# Reading a nanobody interface with a DUF424 protein

The starting design is a nanobody that rests all three CDR loops against a DUF424 family protein from Candidatus Diapherotrites. Every structure here is modelled, and every verdict on binding is a prediction from the modelled interface, not a measurement.

Target: MLYCKMHNLQNTFILACCDKELIGKTLKDDQREVFIDENFYKGKLIDEPKLAGLLKEAESINLFGKKSVGVAIEKGFISATDIITIDGIEHAIIMKV

Starting nanobody: QVQLVESGGGSVQPGGSLRLSCVVSGYYSSLQTMGWFRQVPGKGLEWVSGIERLNTLKYYADSVKGRFTISQDNAKNTVYLQMNSLKPEDTAMYYCAAGRPDYRDFTNMDYWGKGTQVTVSS

Numbering runs sequentially along each chain, not by an antibody scheme. Residues belong to the nanobody unless marked as the target's.

CDR2 supplies much of the interface. L54 and N55 lie against target F40, L57 meets target V34 and I86, and E52 hydrogen bonds to target H91. The backbones of K58 and framework Y60 pair with those of target E33 and Q31. In CDR1, S29 and Q32 make hydrogen bonds, while R100, P101 and Y103 in CDR3 cover target M95, I93 and I84.

## CDR2 and its surroundings

What does N55F/Y59H, a pair of CDR2 swaps, do? Predicted affinity decreases, so the starting design stays. N55 hydrogen bonds to target Y41, which a phenylalanine side chain cannot do, and histidine offers less surface than Y59 to target R32 and I84. Either could matter, but the variant has no reliable placement to show which.

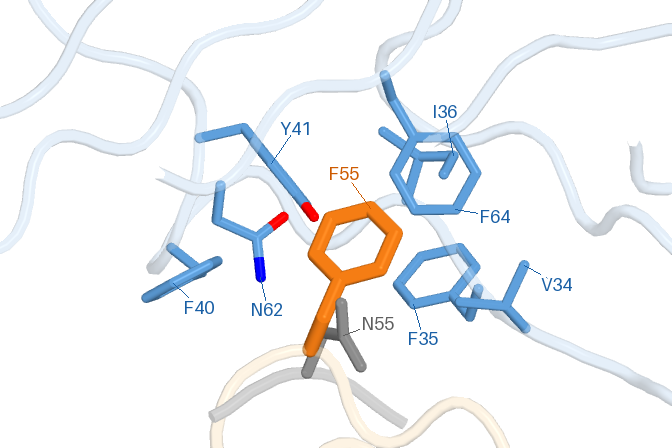
N55F is laid onto the earlier pose near target F40 and Y41, with the old side chain gray, the new one orange and target residues blue. Each close-up shows one of several predicted models, with close polar atoms joined by dashes; the discussion ignores those that don't recur across predictions.

How does Y59D/G99I, spanning CDR2 and CDR3, compare? It scores level with the start and is not kept. D59 forms a salt bridge with the positive target R32 but gives up tyrosine's contact with target I84. I99 reaches target M95, where glycine has no steady partner, while D62 loses its hydrogen bond to target Q31. The gains and losses may cancel.

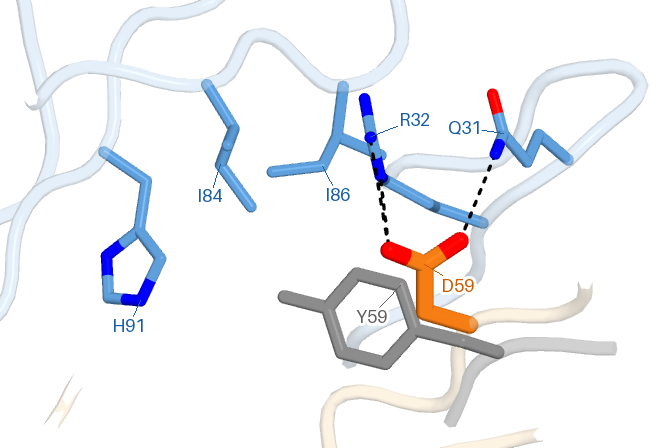
Y59D is shown with target Q31, R32 and I84.

What follows from E52H/T56F in CDR2? The modelled interface deteriorates, and both swaps are dropped. E52 lies against target H91 and I93, and histidine may not reproduce its hydrogen bond to the former. T56 only grazes target E33, V34 and F35. The new contacts are uncertain, so neither swap can be singled out.

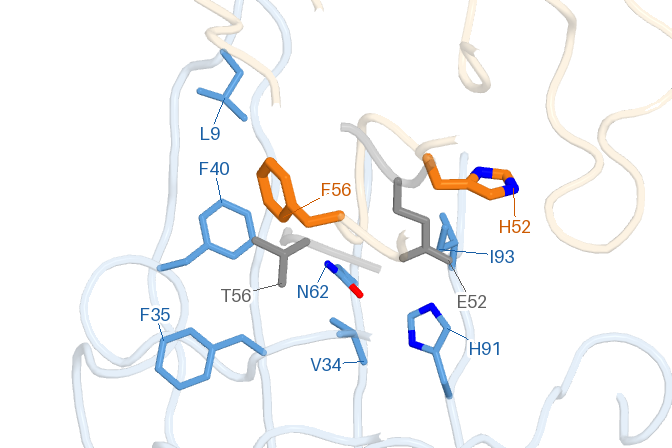
E52H and T56F appear with target V34, F35, H91 and I93.

Suppose CDR2 takes L57G/Y59W: what happens? This design scores below the start and finds no dependable pose. Glycine removes the side chain that meets the nonpolar target V34 and I86, and it may loosen the backbone. Tryptophan also adds bulk where Y59 meets target R32 and I84.

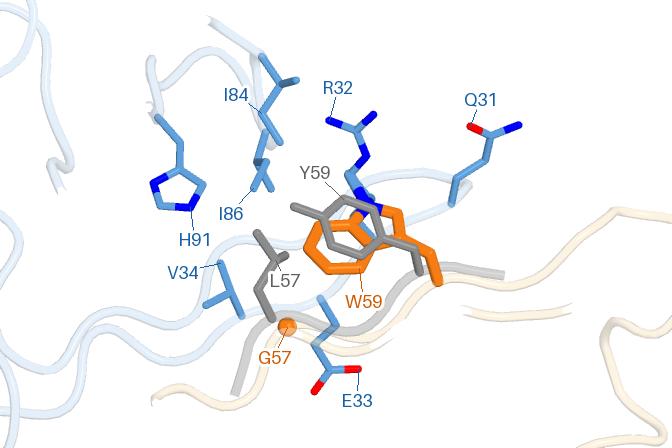
L57G and Y59W are shown among target R32, V34, I84 and I86.

How does N55R/G99I fare? It is expected to be a weaker binder than the start, and its placement is unresolved. Arginine puts a long, charged chain where compact N55 fits against target F40 and Y41. Since G99I is tolerated alongside Y59D, N55R is the likelier cause, though it is not tested alone.

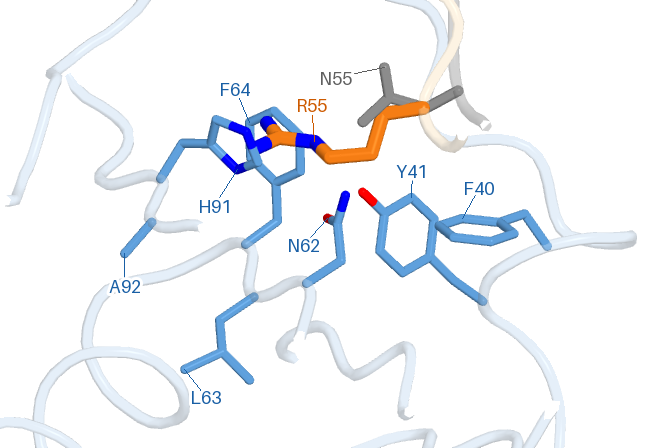
N55R is overlaid on the earlier pose beside target F40, Y41 and N62.

## CDR1 and the backbone pairing

What is the effect of Y28F/S29R in CDR1? Predicted affinity is lower, and the start remains the best design so far. Y28 only brushes target Q10, whereas S29 hydrogen bonds to that residue and to the backbone of target L9. Arginine may suit this spot poorly, but without a trustworthy pose that remains a guess.

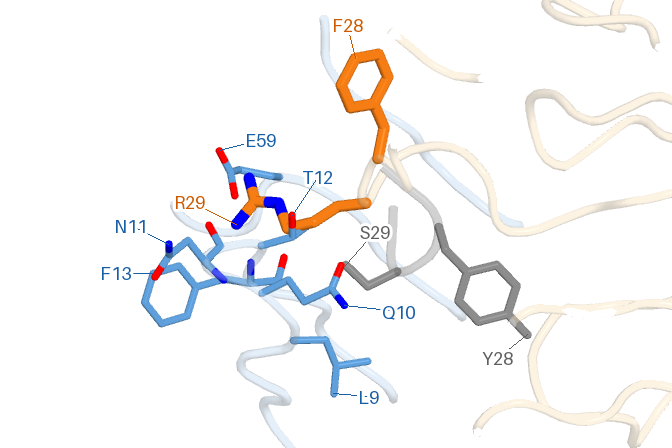
Y28F and S29R are laid onto the earlier pose near target L9, Q10 and T12.

And K58H alone, in CDR2? Predicted affinity is essentially unchanged, and lysine stays. Both residues make the same backbone hydrogen bond with target E33. That bond uses no side-chain atoms, which probably explains the tolerance.

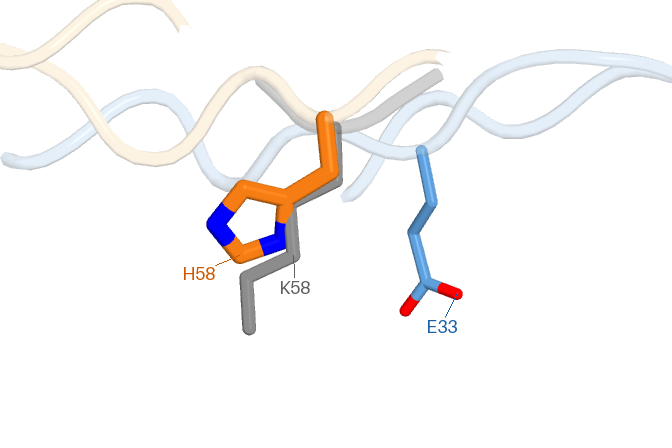
K58H is shown beside target E33.

Where does Q32T/P101Y, in CDR1 and CDR3, land? It scores below the start, with no clear bound arrangement. Threonine may be too short to keep Q32's hydrogen bond to target S60, and tyrosine replaces a rigid proline resting on target I93. Their effects cannot be separated here.

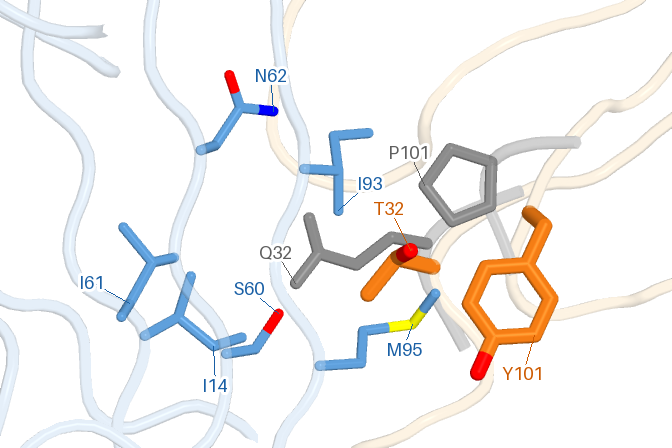
Q32T and P101Y appear with target S60, I93 and M95.

## CDR3 and the adjoining CDR2 surface

What comes of D102E, which lengthens an acidic CDR3 side chain by one carbon? Predicted affinity increases sharply, making this the best design so far. Neither aspartate nor glutamate holds a steady contact with the target. Elsewhere, N55 gains contact with target N62 and loses its hydrogen bond to target Y41. These changes do not explain so large a gain; an effect on loop shape is one possibility.

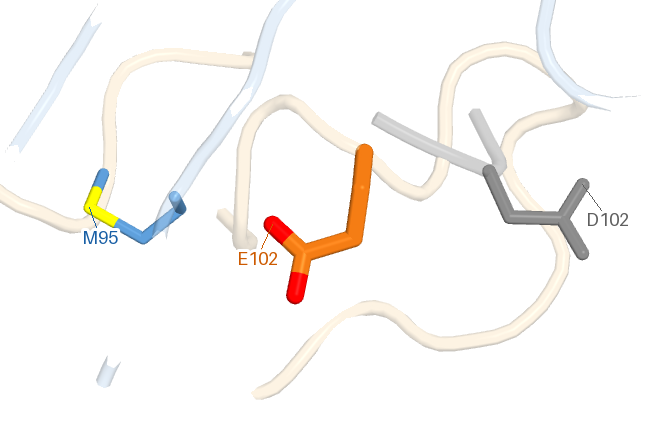
D102E is shown near target M95, with the old binder laid onto the new pose.

With E102 in place, what does G99L do in CDR3? The modelled interface deteriorates badly, and glycine stays. G99 has no steady target contact to lose, and the leucine variant cannot be placed reliably. This version of the loop may need glycine's small size or flexibility.

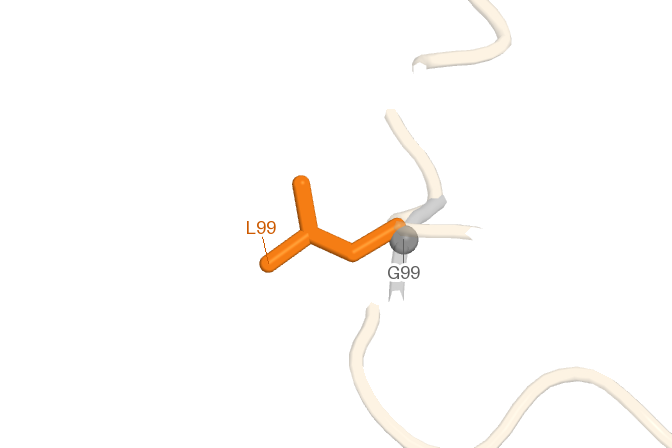
G99L is laid onto the earlier pose, with no target residue close enough to draw.

How about T56I/P101D, in CDR2 and CDR3? It scores far below the D102E design and has no settled pose. T56 only skims target E33 and V34, but P101 now lies against target I93 and M95. A charged aspartate on that nonpolar patch is a plausible cost, although T56I may contribute.

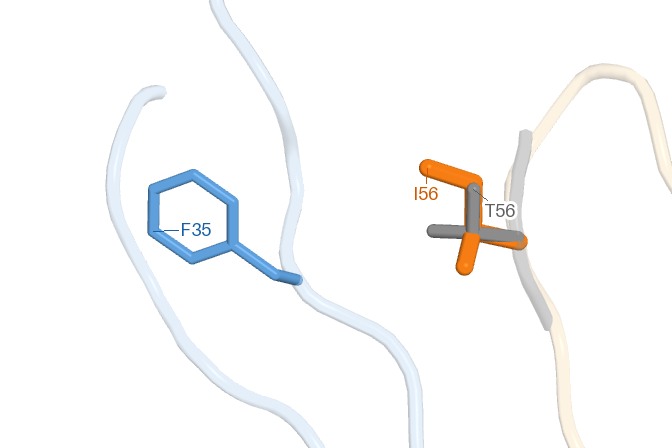
T56I is overlaid on the earlier pose next to target F35.

What does R104N change in CDR3? Predicted affinity is much lower, so the swap is discarded. In the best design so far, R104 hydrogen bonds to the backbone of target D82 and leans on target I84. The new contacts are unknown, but short, polar asparagine may cover that isoleucine poorly.

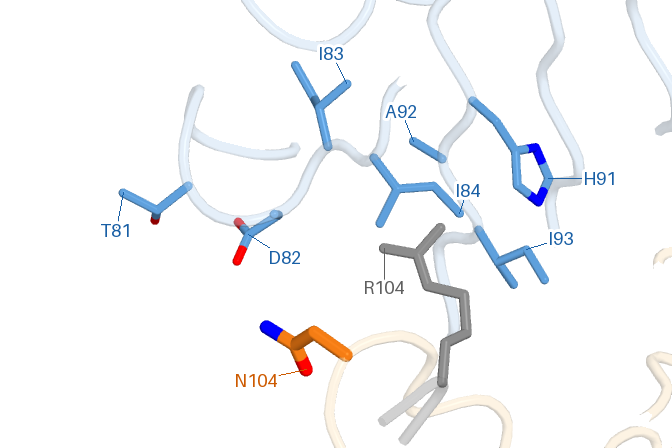
R104N is laid onto the earlier pose near target D82, I84 and I93.

What happens when L57I moves a side-chain branch in CDR2? The result is expected to be a weaker binder, and leucine stays. I57 keeps the contacts with target V34 and I86 and adds target R32, F64 and H91. However, E52 loses its hydrogen bond to target H91, and the backbones of Y27 and S29 lose theirs to target Q10. The extra contacts apparently do not repay those losses.

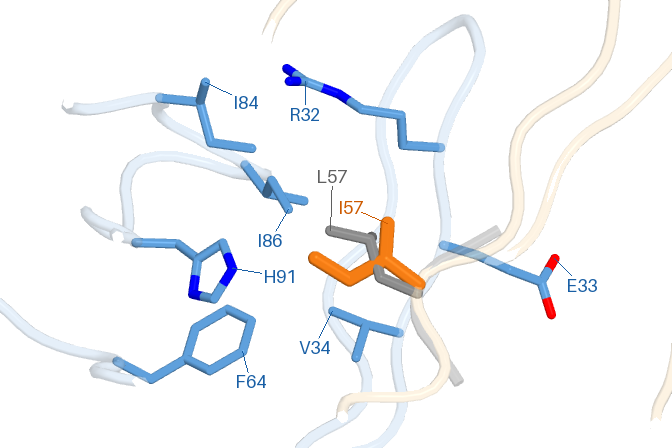
L57I sits among target R32, V34, F64, I86 and H91.

How does Y103S/R104H in CDR3 perform? The modelled interface improves, and both swaps are carried forward. In the D102E design, Y103 already lacks a steady target contact, and serine makes none either. H104 keeps the contact with target I84 without arginine's bond to target D82, suggesting that bond is dispensable. The contacts do not reveal which swap brings the gain.

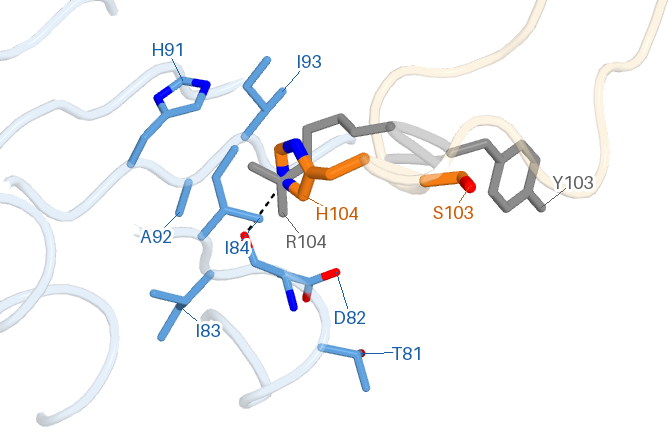
Y103S and R104H are shown with target D82, I84 and I93.

From there, what does H104M do? Predicted affinity decreases steeply, and histidine is retained. H104 rests on target I84, while the methionine variant has no convincing pose. Nonpolar character alone seems insufficient; the flat, polar groups of histidine and arginine may fit better.

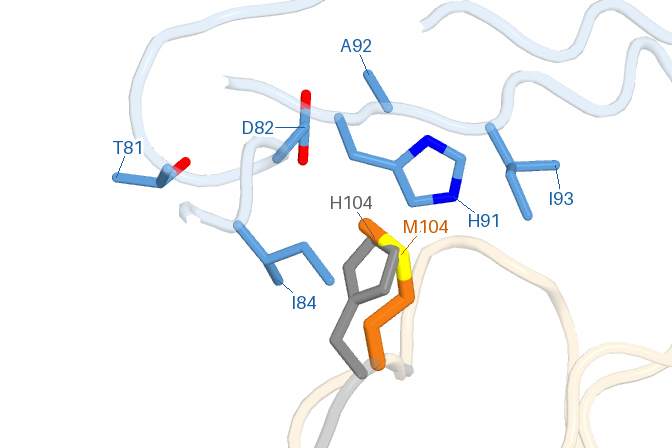
H104M appears near target I84, H91 and I93.

What about K58R/R100S, in CDR2 and CDR3? It scores far below the best design so far, and its contacts are unresolved. K58 binds target E33 through its backbone and tolerates histidine, so suspicion falls on R100S, which removes a long chain lying against target M95. Neither swap is tested alone.

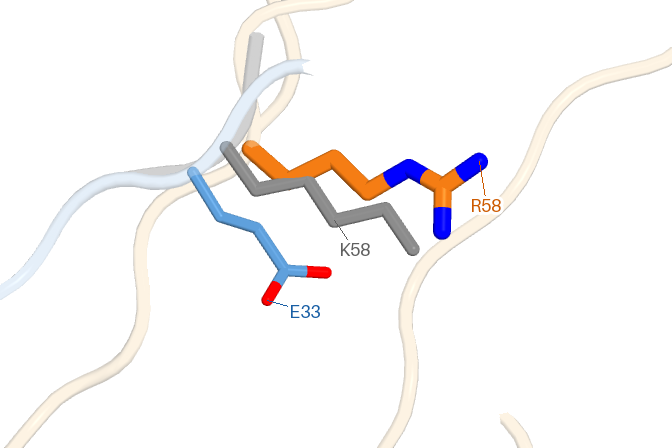
K58R is drawn beside target E33.

How does CDR2 respond to L57R? This design is expected to be a much weaker binder and is set aside. L57 nestles against target V34, I86 and H91. Arginine yields no reliable pose, perhaps because it brings extra length and a charge into a largely nonpolar site.

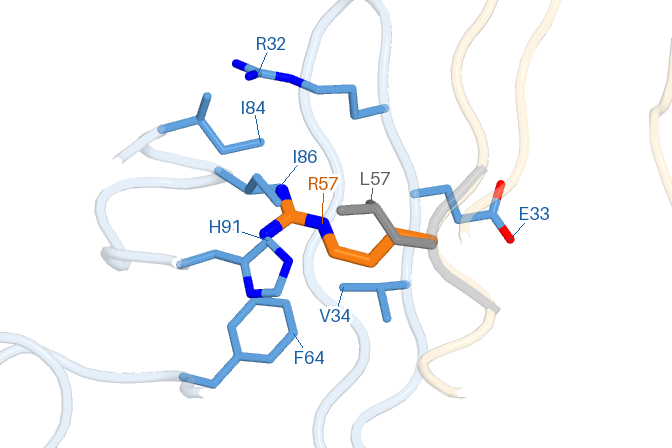
L57R is laid onto the earlier pose among target V34, F64, I86 and H91.

## The surface around target M95

What results from S29F/T56N, in CDR1 and CDR2? Predicted affinity is higher, and this becomes the best design so far. Beforehand, S29 touches target Q10 and hydrogen bonds to target T12. F29 gives up those contacts, keeps a backbone hydrogen bond to target Q10, and spreads over target T12, I14, S60, M95 and V97. R100 also gains a hydrogen bond to the backbone of target V97. N56, like threonine, hardly meets the target, so the ring covering a mostly nonpolar patch is the likelier, though unproven, cause.

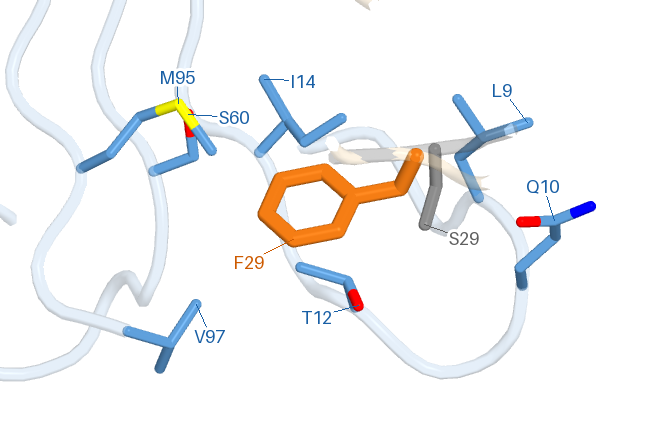
S29F is shown with target T12, I14, S60, M95 and V97.

On that background, what does G99L/P101Y do in CDR3? Predicted affinity holds about steady, and the swaps are not adopted. L99, like glycine, has no steady contact, and Y101 keeps proline's contact with target M95 but not target I93. E102 gains hydrogen bonds to target S60 and N62, and L54 meets target L9, while F29 loses target T12, S60 and M95. These shifts may balance. Given its earlier showing alone, G99L seems to depend on the surrounding sequence.

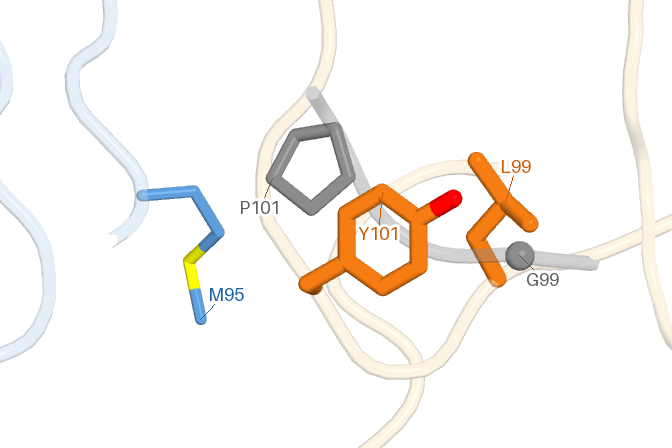
G99L and P101Y appear near target M95, with the old binder laid onto the new pose.

## The whole interface

The best design overall carries S29F/T56N/D102E/Y103S/R104H. It scores far above the start, and its interface is modelled with confidence.

Final nanobody: QVQLVESGGGSVQPGGSLRLSCVVSGYYFSLQTMGWFRQVPGKGLEWVSGIERLNNLKYYADSVKGRFTISQDNAKNTVYLQMNSLKPEDTAMYYCAAGRPESHDFTNMDYWGKGTQVTVSS

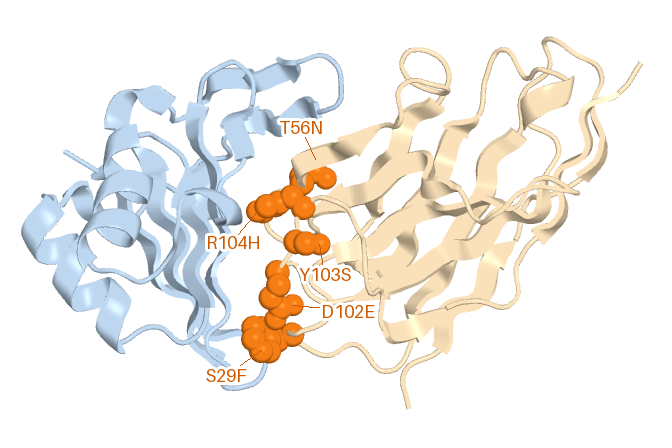
The final complex shows the target in pale blue and the binder in pale orange, with side chains that differ from the start as orange spheres.

The predictions favor keeping the CDR2 core: E52 bonding to target H91, L54 and compact, polar N55 against target F40, and leucine at 57 against target V34 and I86. Backbone pairing at 58 and 60 holds the edge, beside Y59 on target R32 and I84.

They also favor covering the target's nonpolar surface from I84 to V97, with an aromatic ring at 29, a long arginine at 100, proline at 101 and histidine at 104, though much of this evidence comes from paired swaps. Glutamate is strongly preferred to aspartate at 102, for reasons the contacts leave open.

The predictions disfavor arginine or isoleucine at 57, and asparagine or methionine at 104. Less certainly, they argue against bulky residues at 55, glycine at 57, a short side chain at 100 and a negative charge at 101. Glycine remains the safest choice at 99, where larger residues are tolerated only in some combinations.